Side-chain preferences of a nanobody modelled against a phage protein

The surface covered by the binder on its target, a phage protein, consisted of helices bearing both hydrophobic and charged side chains, together with an adjoining loop that presented a proline and a phenylalanine. The binder was a 123-residue nanobody, which met this surface through its three complementarity-determining regions (CDRs) and part of its framework.

Target sequence: MNIMQFKSLLKSMYEETKQNDPIVANVYIEIGWAVNRLLDNNELSPFDDYDRVEEKIMNEINWKKTHIKEC

Starting nanobody: EVQLVESGGGVVQPGGSLRLSCAASGFAVSDVNLYWYRQAAGIERELIASILRNGRIDYVDSVKGRFTISRDNSENTMYLQMNSLRAEDTGLYYCAAMDTSLPRSGWPKSDYWGQGTLVTVSS

The predicted pose of the binder on its target:
């Protein structure tokens, strides 16, 4: 699936969980923001295959968490 | 109110050209990521071209070298120039605006879609 299909899946999962499981819903939001940051920084294309860039997305999430912990 | 309106579809012969327009209102085209999708009968909607707010342009392999996406900020309009059209390019063409400015909490504002404009490539 390309990045745009992956974002659509994330949105569906957010909508399904936002009422009853806000902690899990927030995980979907954080992943969506990581993808948006990578798109804005020219590190992803909308056409990229999620399976080939999964590690890049997870690293972007972990970078944010690491920098927040240091503060 | 956010609105996207496609125009410029029609019937052309193989090898012909069309220029699609996507007129936007309610937001500036320079502030969002913009996309062209197409949908042939019995097939899921396919992303074919993107122009991101940072200026990055990408295409699906099947249209590279034939299609050109662009935007005109003064007219608040996105375009798709389609050259060397083939029968497999036949379908409904949709423009979309996504990744609008985000609130700090919750999911980003909804994706916005146009109504579609029909492109038919037939001999």

All structures and effects on binding were computed predictions, and none was measured. Residues are numbered sequentially along each chain, without an antibody scheme, and belong to the nanobody unless assigned to the target. Each round introduced substitutions into the best design so far, termed the template.

1. R53Y+N54S+D99E amounted to a loss for predicted binding. In CDR2, R53 had formed a salt bridge with target D40, against which tyrosine could only pack. N54 had hydrogen-bonded to the backbone of target L39 and D40, whereas the shorter serine bonded to target N42. Position 99 in CDR3 remained marginal, so the CDR2 changes were the likelier cause.

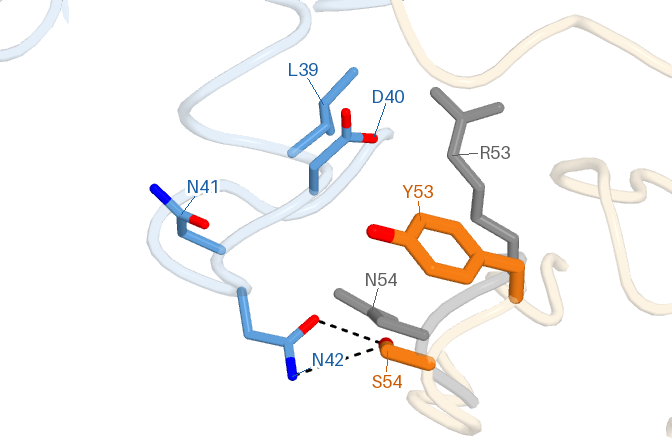
N54S and R53Y beside target L39, D40 and N42, with old side chains in gray, new ones in orange and target residues in blue. Each close-up shows one of several predicted models, with close polar atoms joined by dashes; the text follows the consensus of the predictions, so the two can differ.

2. Under Y35V+R53L, interaction with the target was predicted to be strongly disfavoured. Y35 in CDR1 had rested against target M4 and P46, and R53 had paired with target D40. The variant could not be placed reliably, but valine presumably lacked the reach of the ring, and leucine offered no charge.

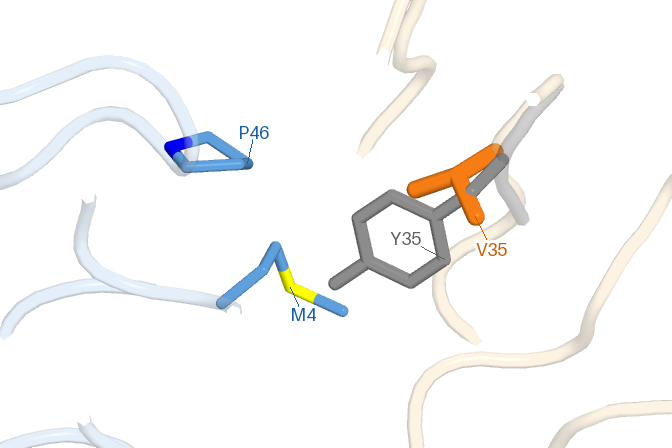
Y35V with target M4 and P46.

3. Against the template, D99Y+W107F was predicted to yield a poorer binder. W107 in CDR3 had covered target L10, K11, Y14, I29 and G32, and phenylalanine kept most of this patch, exchanging target G32 for Y28. Y99 found no stable partner, while N54 gained a hydrogen bond to target N42. These modest shifts did not clearly explain the decline.

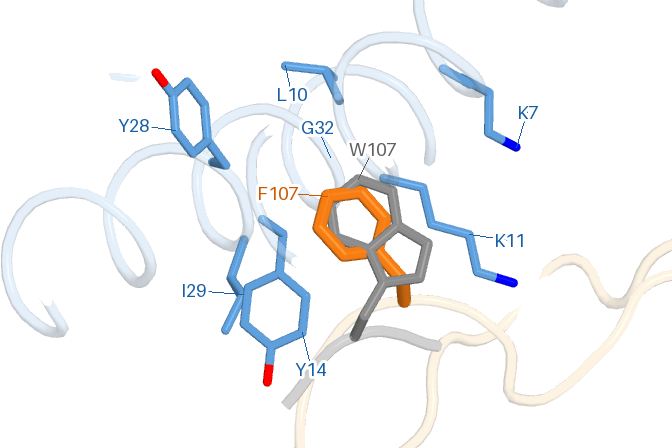
W107F among target L10, K11, Y14, Y28, I29 and G32.

4. When D58F+W107D was compared with the template, its modelled binding was judged far worse, and no dependable complex emerged. Phenylalanine could not reproduce the hydrogen bond from D58 in CDR2 to target S45. Aspartate at 107 would have set a small, charged group against a largely hydrophobic patch. Either change might have been responsible.

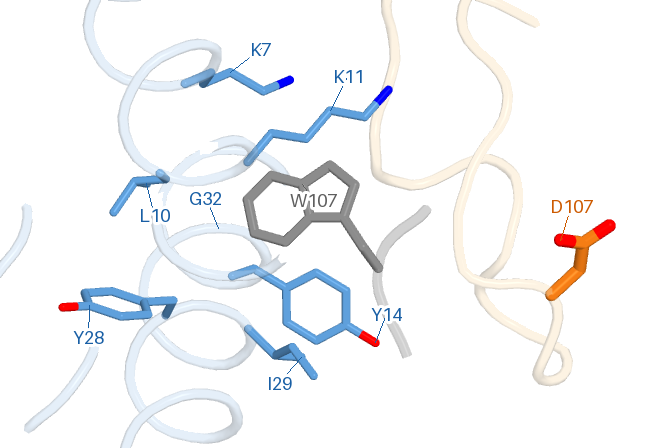
W107D, superimposed on the template's pose, near target L10, Y14 and I29.

5. Y35I+D99Q represented a large loss for predicted binding, again without a reliable pose. D99 had only grazed target K7 and N36, so suspicion fell on the removal of the Y35 ring from target M4 and P46. Together with round 2, this suggested that a branched aliphatic side chain was a poor substitute there.

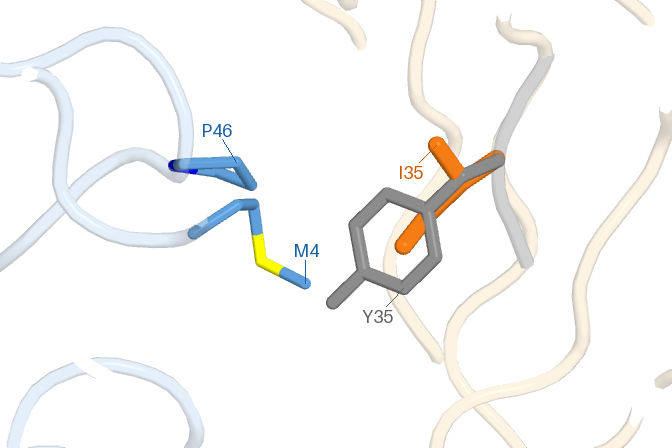
Y35I beside target M4 and P46.

6. With L102G+S110D, interaction with the target was predicted to be favoured. In CDR3, S110 had scarcely reached target K11, whereas aspartate formed a salt bridge with it. Glycine gave up the packing of L102 against target W33, but that tryptophan gained contact with P108 and a hydrogen bond to the G106 backbone. R56 lost its bond to the backbone of target N42. Charge pairing and a more flexible loop may both have helped, and the variant became the template.

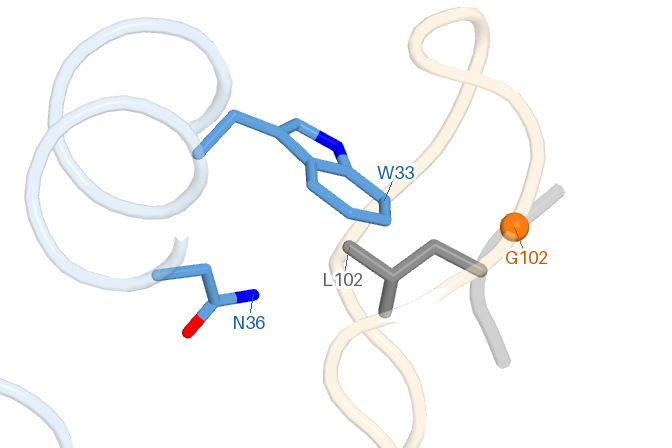
L102G next to target W33 and N36.

7. Relative to the new template, R53K+W107Y+D111L was expected to give a better binder. D111 in CDR3 had lacked a stable partner, and leucine now supplied a hydrophobic contact with target M4. K53 only brushed target D40, and Y107 covered a smaller patch, target Y14 and I29. P108 moved from target W33 to L10 and K11. The S105 backbone bonded to target N36, while T100 and G106 lost their bonds to target D40 and W33. L111 was a plausible but unisolated contributor, and all three substitutions were carried forward.

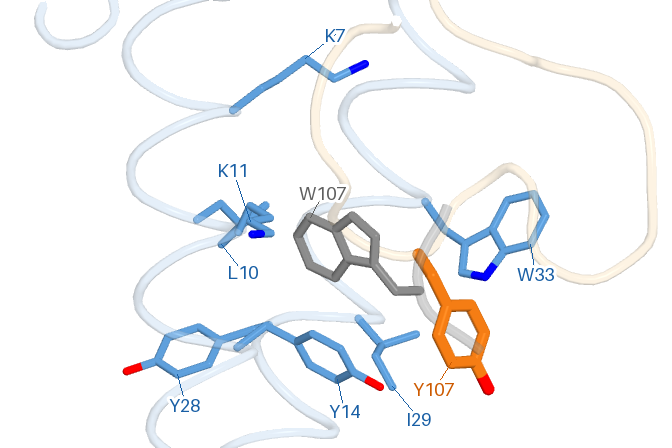
W107Y among target L10, K11, Y14, Y28 and I29.

8. Assessed against the template, L52V+G106N was judged far worse in predicted binding. L52 in CDR2 had lain against target L39 and P46, and the shorter valine held neither. Nearby, hydrogen bonds from N54 to the target L39 backbone and from R56 to target N42 disappeared, although N54 picked up the latter partner. N106 added packing against target W33, which glycine had only skimmed, so the disturbed CDR2 seemed the more probable cause.

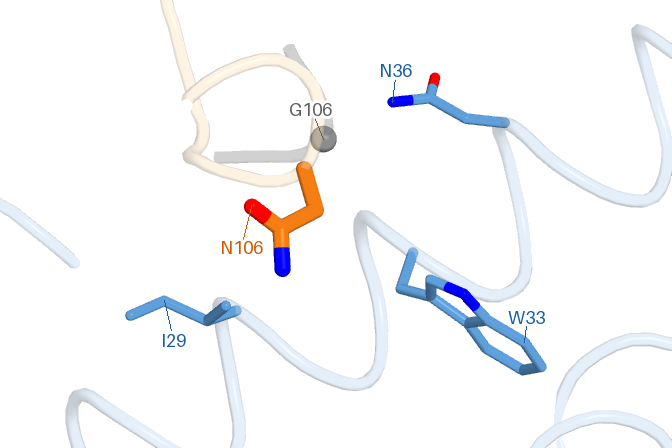
G106N with target I29, W33 and N36.

9. R56N+Y107W+P108I came out as a large loss for computed binding. R56 in CDR2 had bonded to target N42 and the target L44 backbone while lying along target S45, but asparagine merely touched target N42. W107 engaged target L10, I29 and G32, whereas I108 lost the proline's contacts with target L10 and Y28. Both the shorter reach at 56 and the loss of proline's rigidity could have contributed.

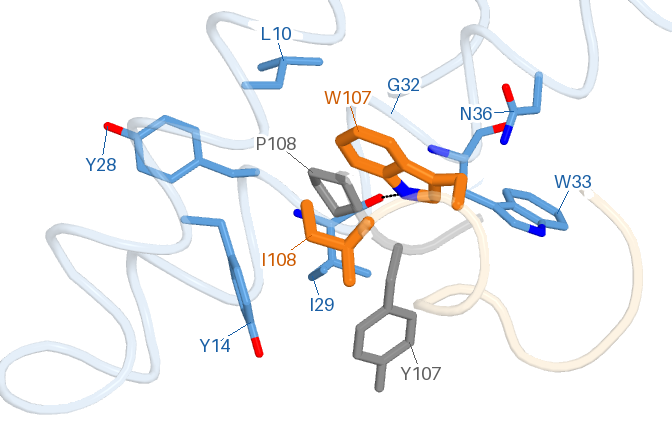
P108I and Y107W near target L10, Y14, Y28, I29 and G32.

10. Under G106M+K109D, interaction with the target was predicted to be essentially unaffected. K109 in CDR3 had made little contact, whereas aspartate formed a salt bridge with target K7 and a hydrogen bond to target N36. The M106 backbone bonded to target W33. These gains were perhaps offset as P108 left target L10 and K11 and R104 approached the like-charged target R37. The template was retained.

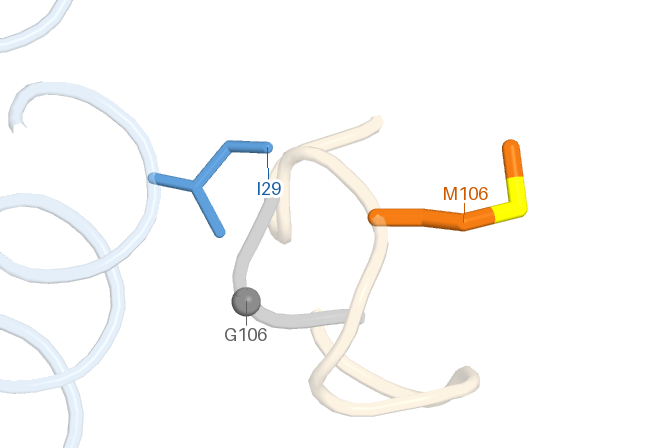
G106M beside target I29, with the earlier binder superimposed on the new pose.

11. Against the template, R56G+K109E was predicted to produce a poorer binder. Glutamate engaged target K7 and N36, as aspartate had done. Glycine, however, surrendered the hydrogen bonds and packing of R56 along target N42, L44 and S45, and P108 withdrew from target L10, Y28 and I29. Since an acid at 109 had been tolerated in round 10, removal of the arginine was the likelier liability.

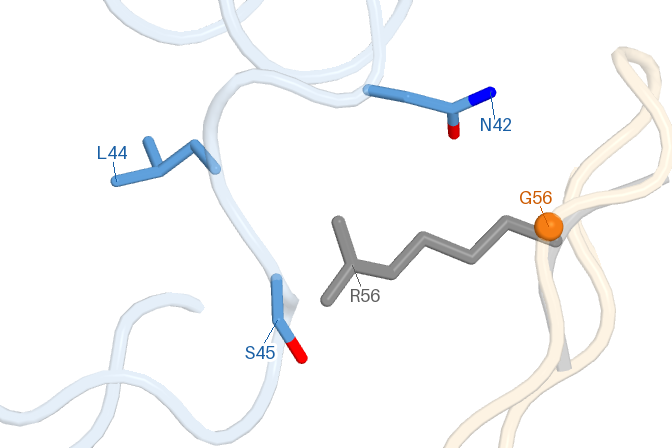
R56G with target N42, L44 and S45.

12. S50R+M98H was weighed against the template, and its predicted binding was judged far worse. S50 in CDR2 had sat against target P46, and M98 in CDR3 against target K7. No trustworthy pose was obtained. Arginine may have been too bulky for the serine's place, or histidine less accommodating than the flexible methionine.

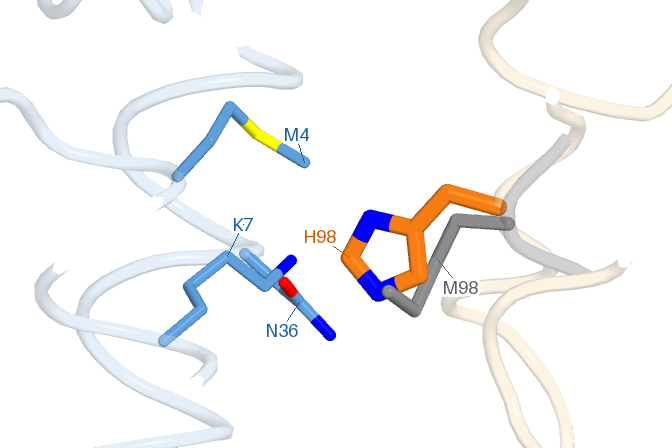
M98H, overlaid on the template's pose, near target M4, K7 and N36.

13. Y35P+L52T registered as a large loss for modelled binding. Proline kept neither of the tyrosine's contacts with target M4 and P46. Threonine exchanged the leucine's packing against target L39 and P46 for a hydrogen bond to target N42. S50 also parted from target P46, and the new polar contact apparently could not make up for the lost packing around that residue.

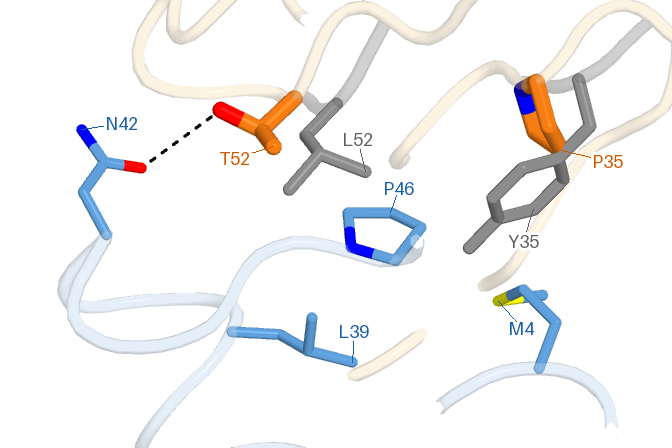
L52T and Y35P with target M4, L39, N42 and P46.

14. With Y35F+G106Q, interaction with the target was predicted to be favoured. Phenylalanine preserved the contacts with target M4 and P46, suggesting that the ring mattered and the hydroxyl was dispensable. Q106 bonded to target W33 through its backbone, R104 settled against the same residue, and T100 regained its bond to target D40. Hydrogen bonds from R56 to the target L44 backbone and from S105 to target N36 were lost. Both substitutions entered the template, their separate contributions unresolved.

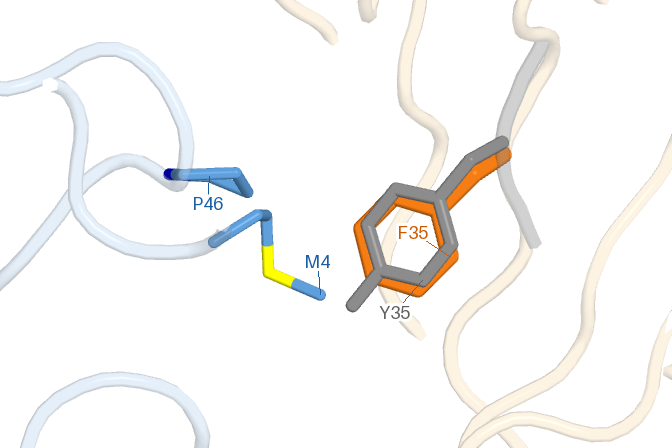
Y35F beside target M4 and P46.

15. Relative to this template, G102L+R104P+Y107W was expected to give a much poorer binder. Y107 had by now spread across target L10, K11, Y14, Y28 and I29, whereas tryptophan reached only target K11 and G32. P104 lay against target I29, G32 and W33, but Q106 and P108 lost their hold on target W33. L102 itself made only glancing contact, so the pattern suggested an unfavourable rearrangement of CDR3.

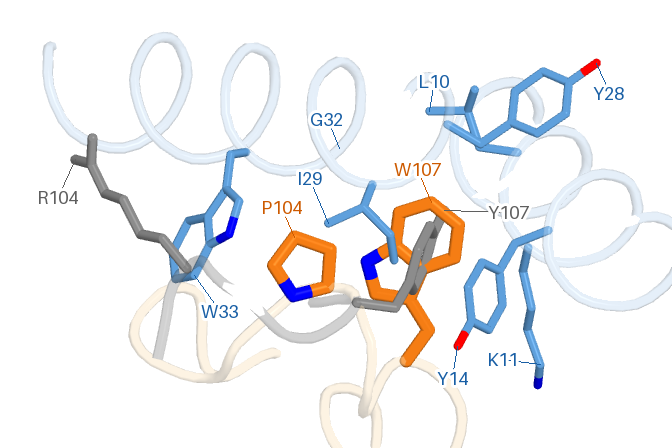
Y107W and R104P near target K11, Y14, I29 and W33, with the earlier binder superimposed on the new pose.

16. On comparison with the template, R56N+D58N was judged far worse in computed binding. N56 still bonded to target N42 and N58 still touched target F47, but both positions lost contact with target S45. The salt bridge that K53 made with target D40 in the template also disappeared. The length of arginine and the charged hydrogen-bond acceptor of aspartate appeared to suit this loop better than two neutral amides.

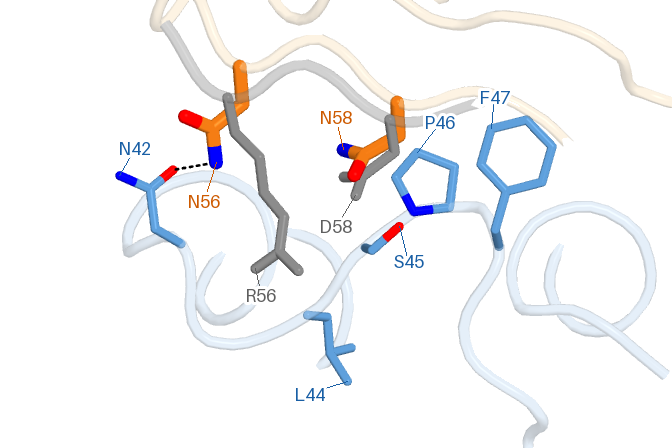
D58N and R56N along target N42, S45 and F47.

17. K53R+Y107W+D110S amounted to a loss for predicted binding. Arginine preserved the salt bridge with target D40. Tryptophan packed broadly, adding target K7, G32 and W33 while leaving target Y14 and Y28. Serine abolished the salt bridge from D110 to target K11, a plausible cause in view of round 6, although the change of ring could not be excluded.

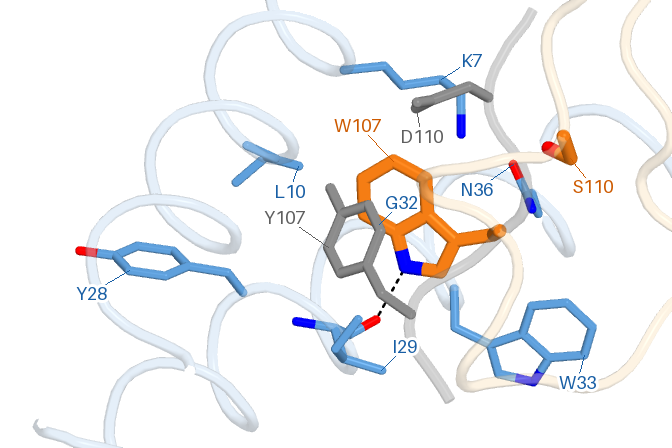
Y107W and D110S near target K7, L10, I29 and W33, with the earlier binder overlaid on the new pose.

18. Under R104P+Y107W, interaction with the target was predicted to be about the same, and the template was kept. Tryptophan covered the same target residues as tyrosine. Proline replaced the packing of R104 against target W33 with a backbone hydrogen bond and removed a positive charge near target R37 and K64. This variant differed from that of round 15 only in retaining G102, which implicated leucine in the earlier large loss, at least alongside P104 and W107.

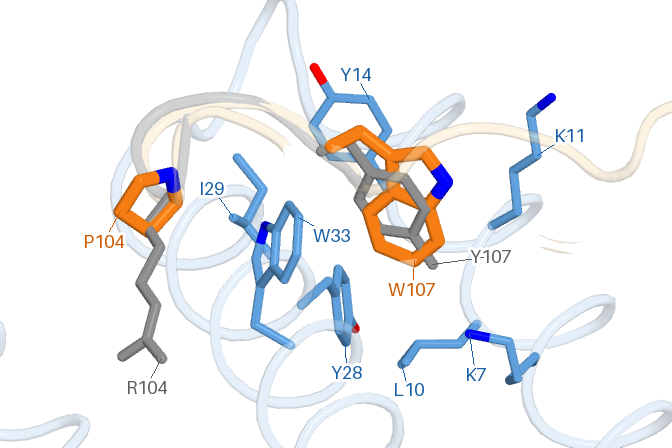
Y107W and R104P among target L10, K11, Y14, Y28, I29 and W33.

The best design overall arose in round 14. It carried Y35F+R53K+L102G+G106Q+W107Y+S110D+D111L, had a confidently modelled interface, and was predicted to bind far better than the starting nanobody.

Final sequence: EVQLVESGGGVVQPGGSLRLSCAASGFAVSDVNLFWYRQAAGIERELIASILKNGRIDYVDSVKGRFTISRDNSENTMYLQMNSLRAEDTGLYYCAAMDTSGPRSQYPKDLYWGQGTLVTVSS

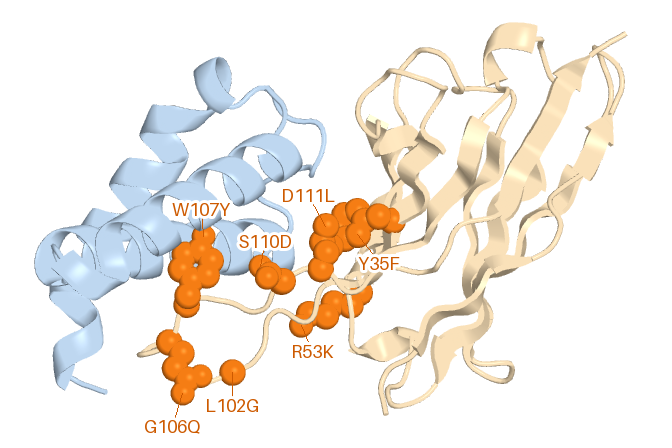
The final complex, with the target in pale blue, the binder in pale orange and the side chains that differ from the start as orange spheres.

Taken together, the predictions favoured close hydrophobic packing around target M4, P46 and F47. This came from an aromatic ring at binder position 35, leucines at 52 and 111 and a small residue at 50, supported by the unvaried framework residues L47 and V60. Along target L39 to S45, they favoured a polar CDR2, with lysine or arginine at 53 and hydrogen bonds from N54, R56 and D58. On the helices, they favoured tyrosine or tryptophan at 107 against the patch around target Y14 and I29, aspartate at 110 opposite target K11, and glycine at 102, with Q106 and P108 meeting target W33.

Because substitutions were always combined, most of these preferences remained inferences. The changes to avoid, on the predicted evidence, were a non-aromatic residue at 35, shorter side chains at 52 or 56, loss of the acid at 58 or 110, bulk at 50 or 102, and an acid at 107. New contacts elsewhere did not rescue variants that had given up side-chain packing on target S45 and P46.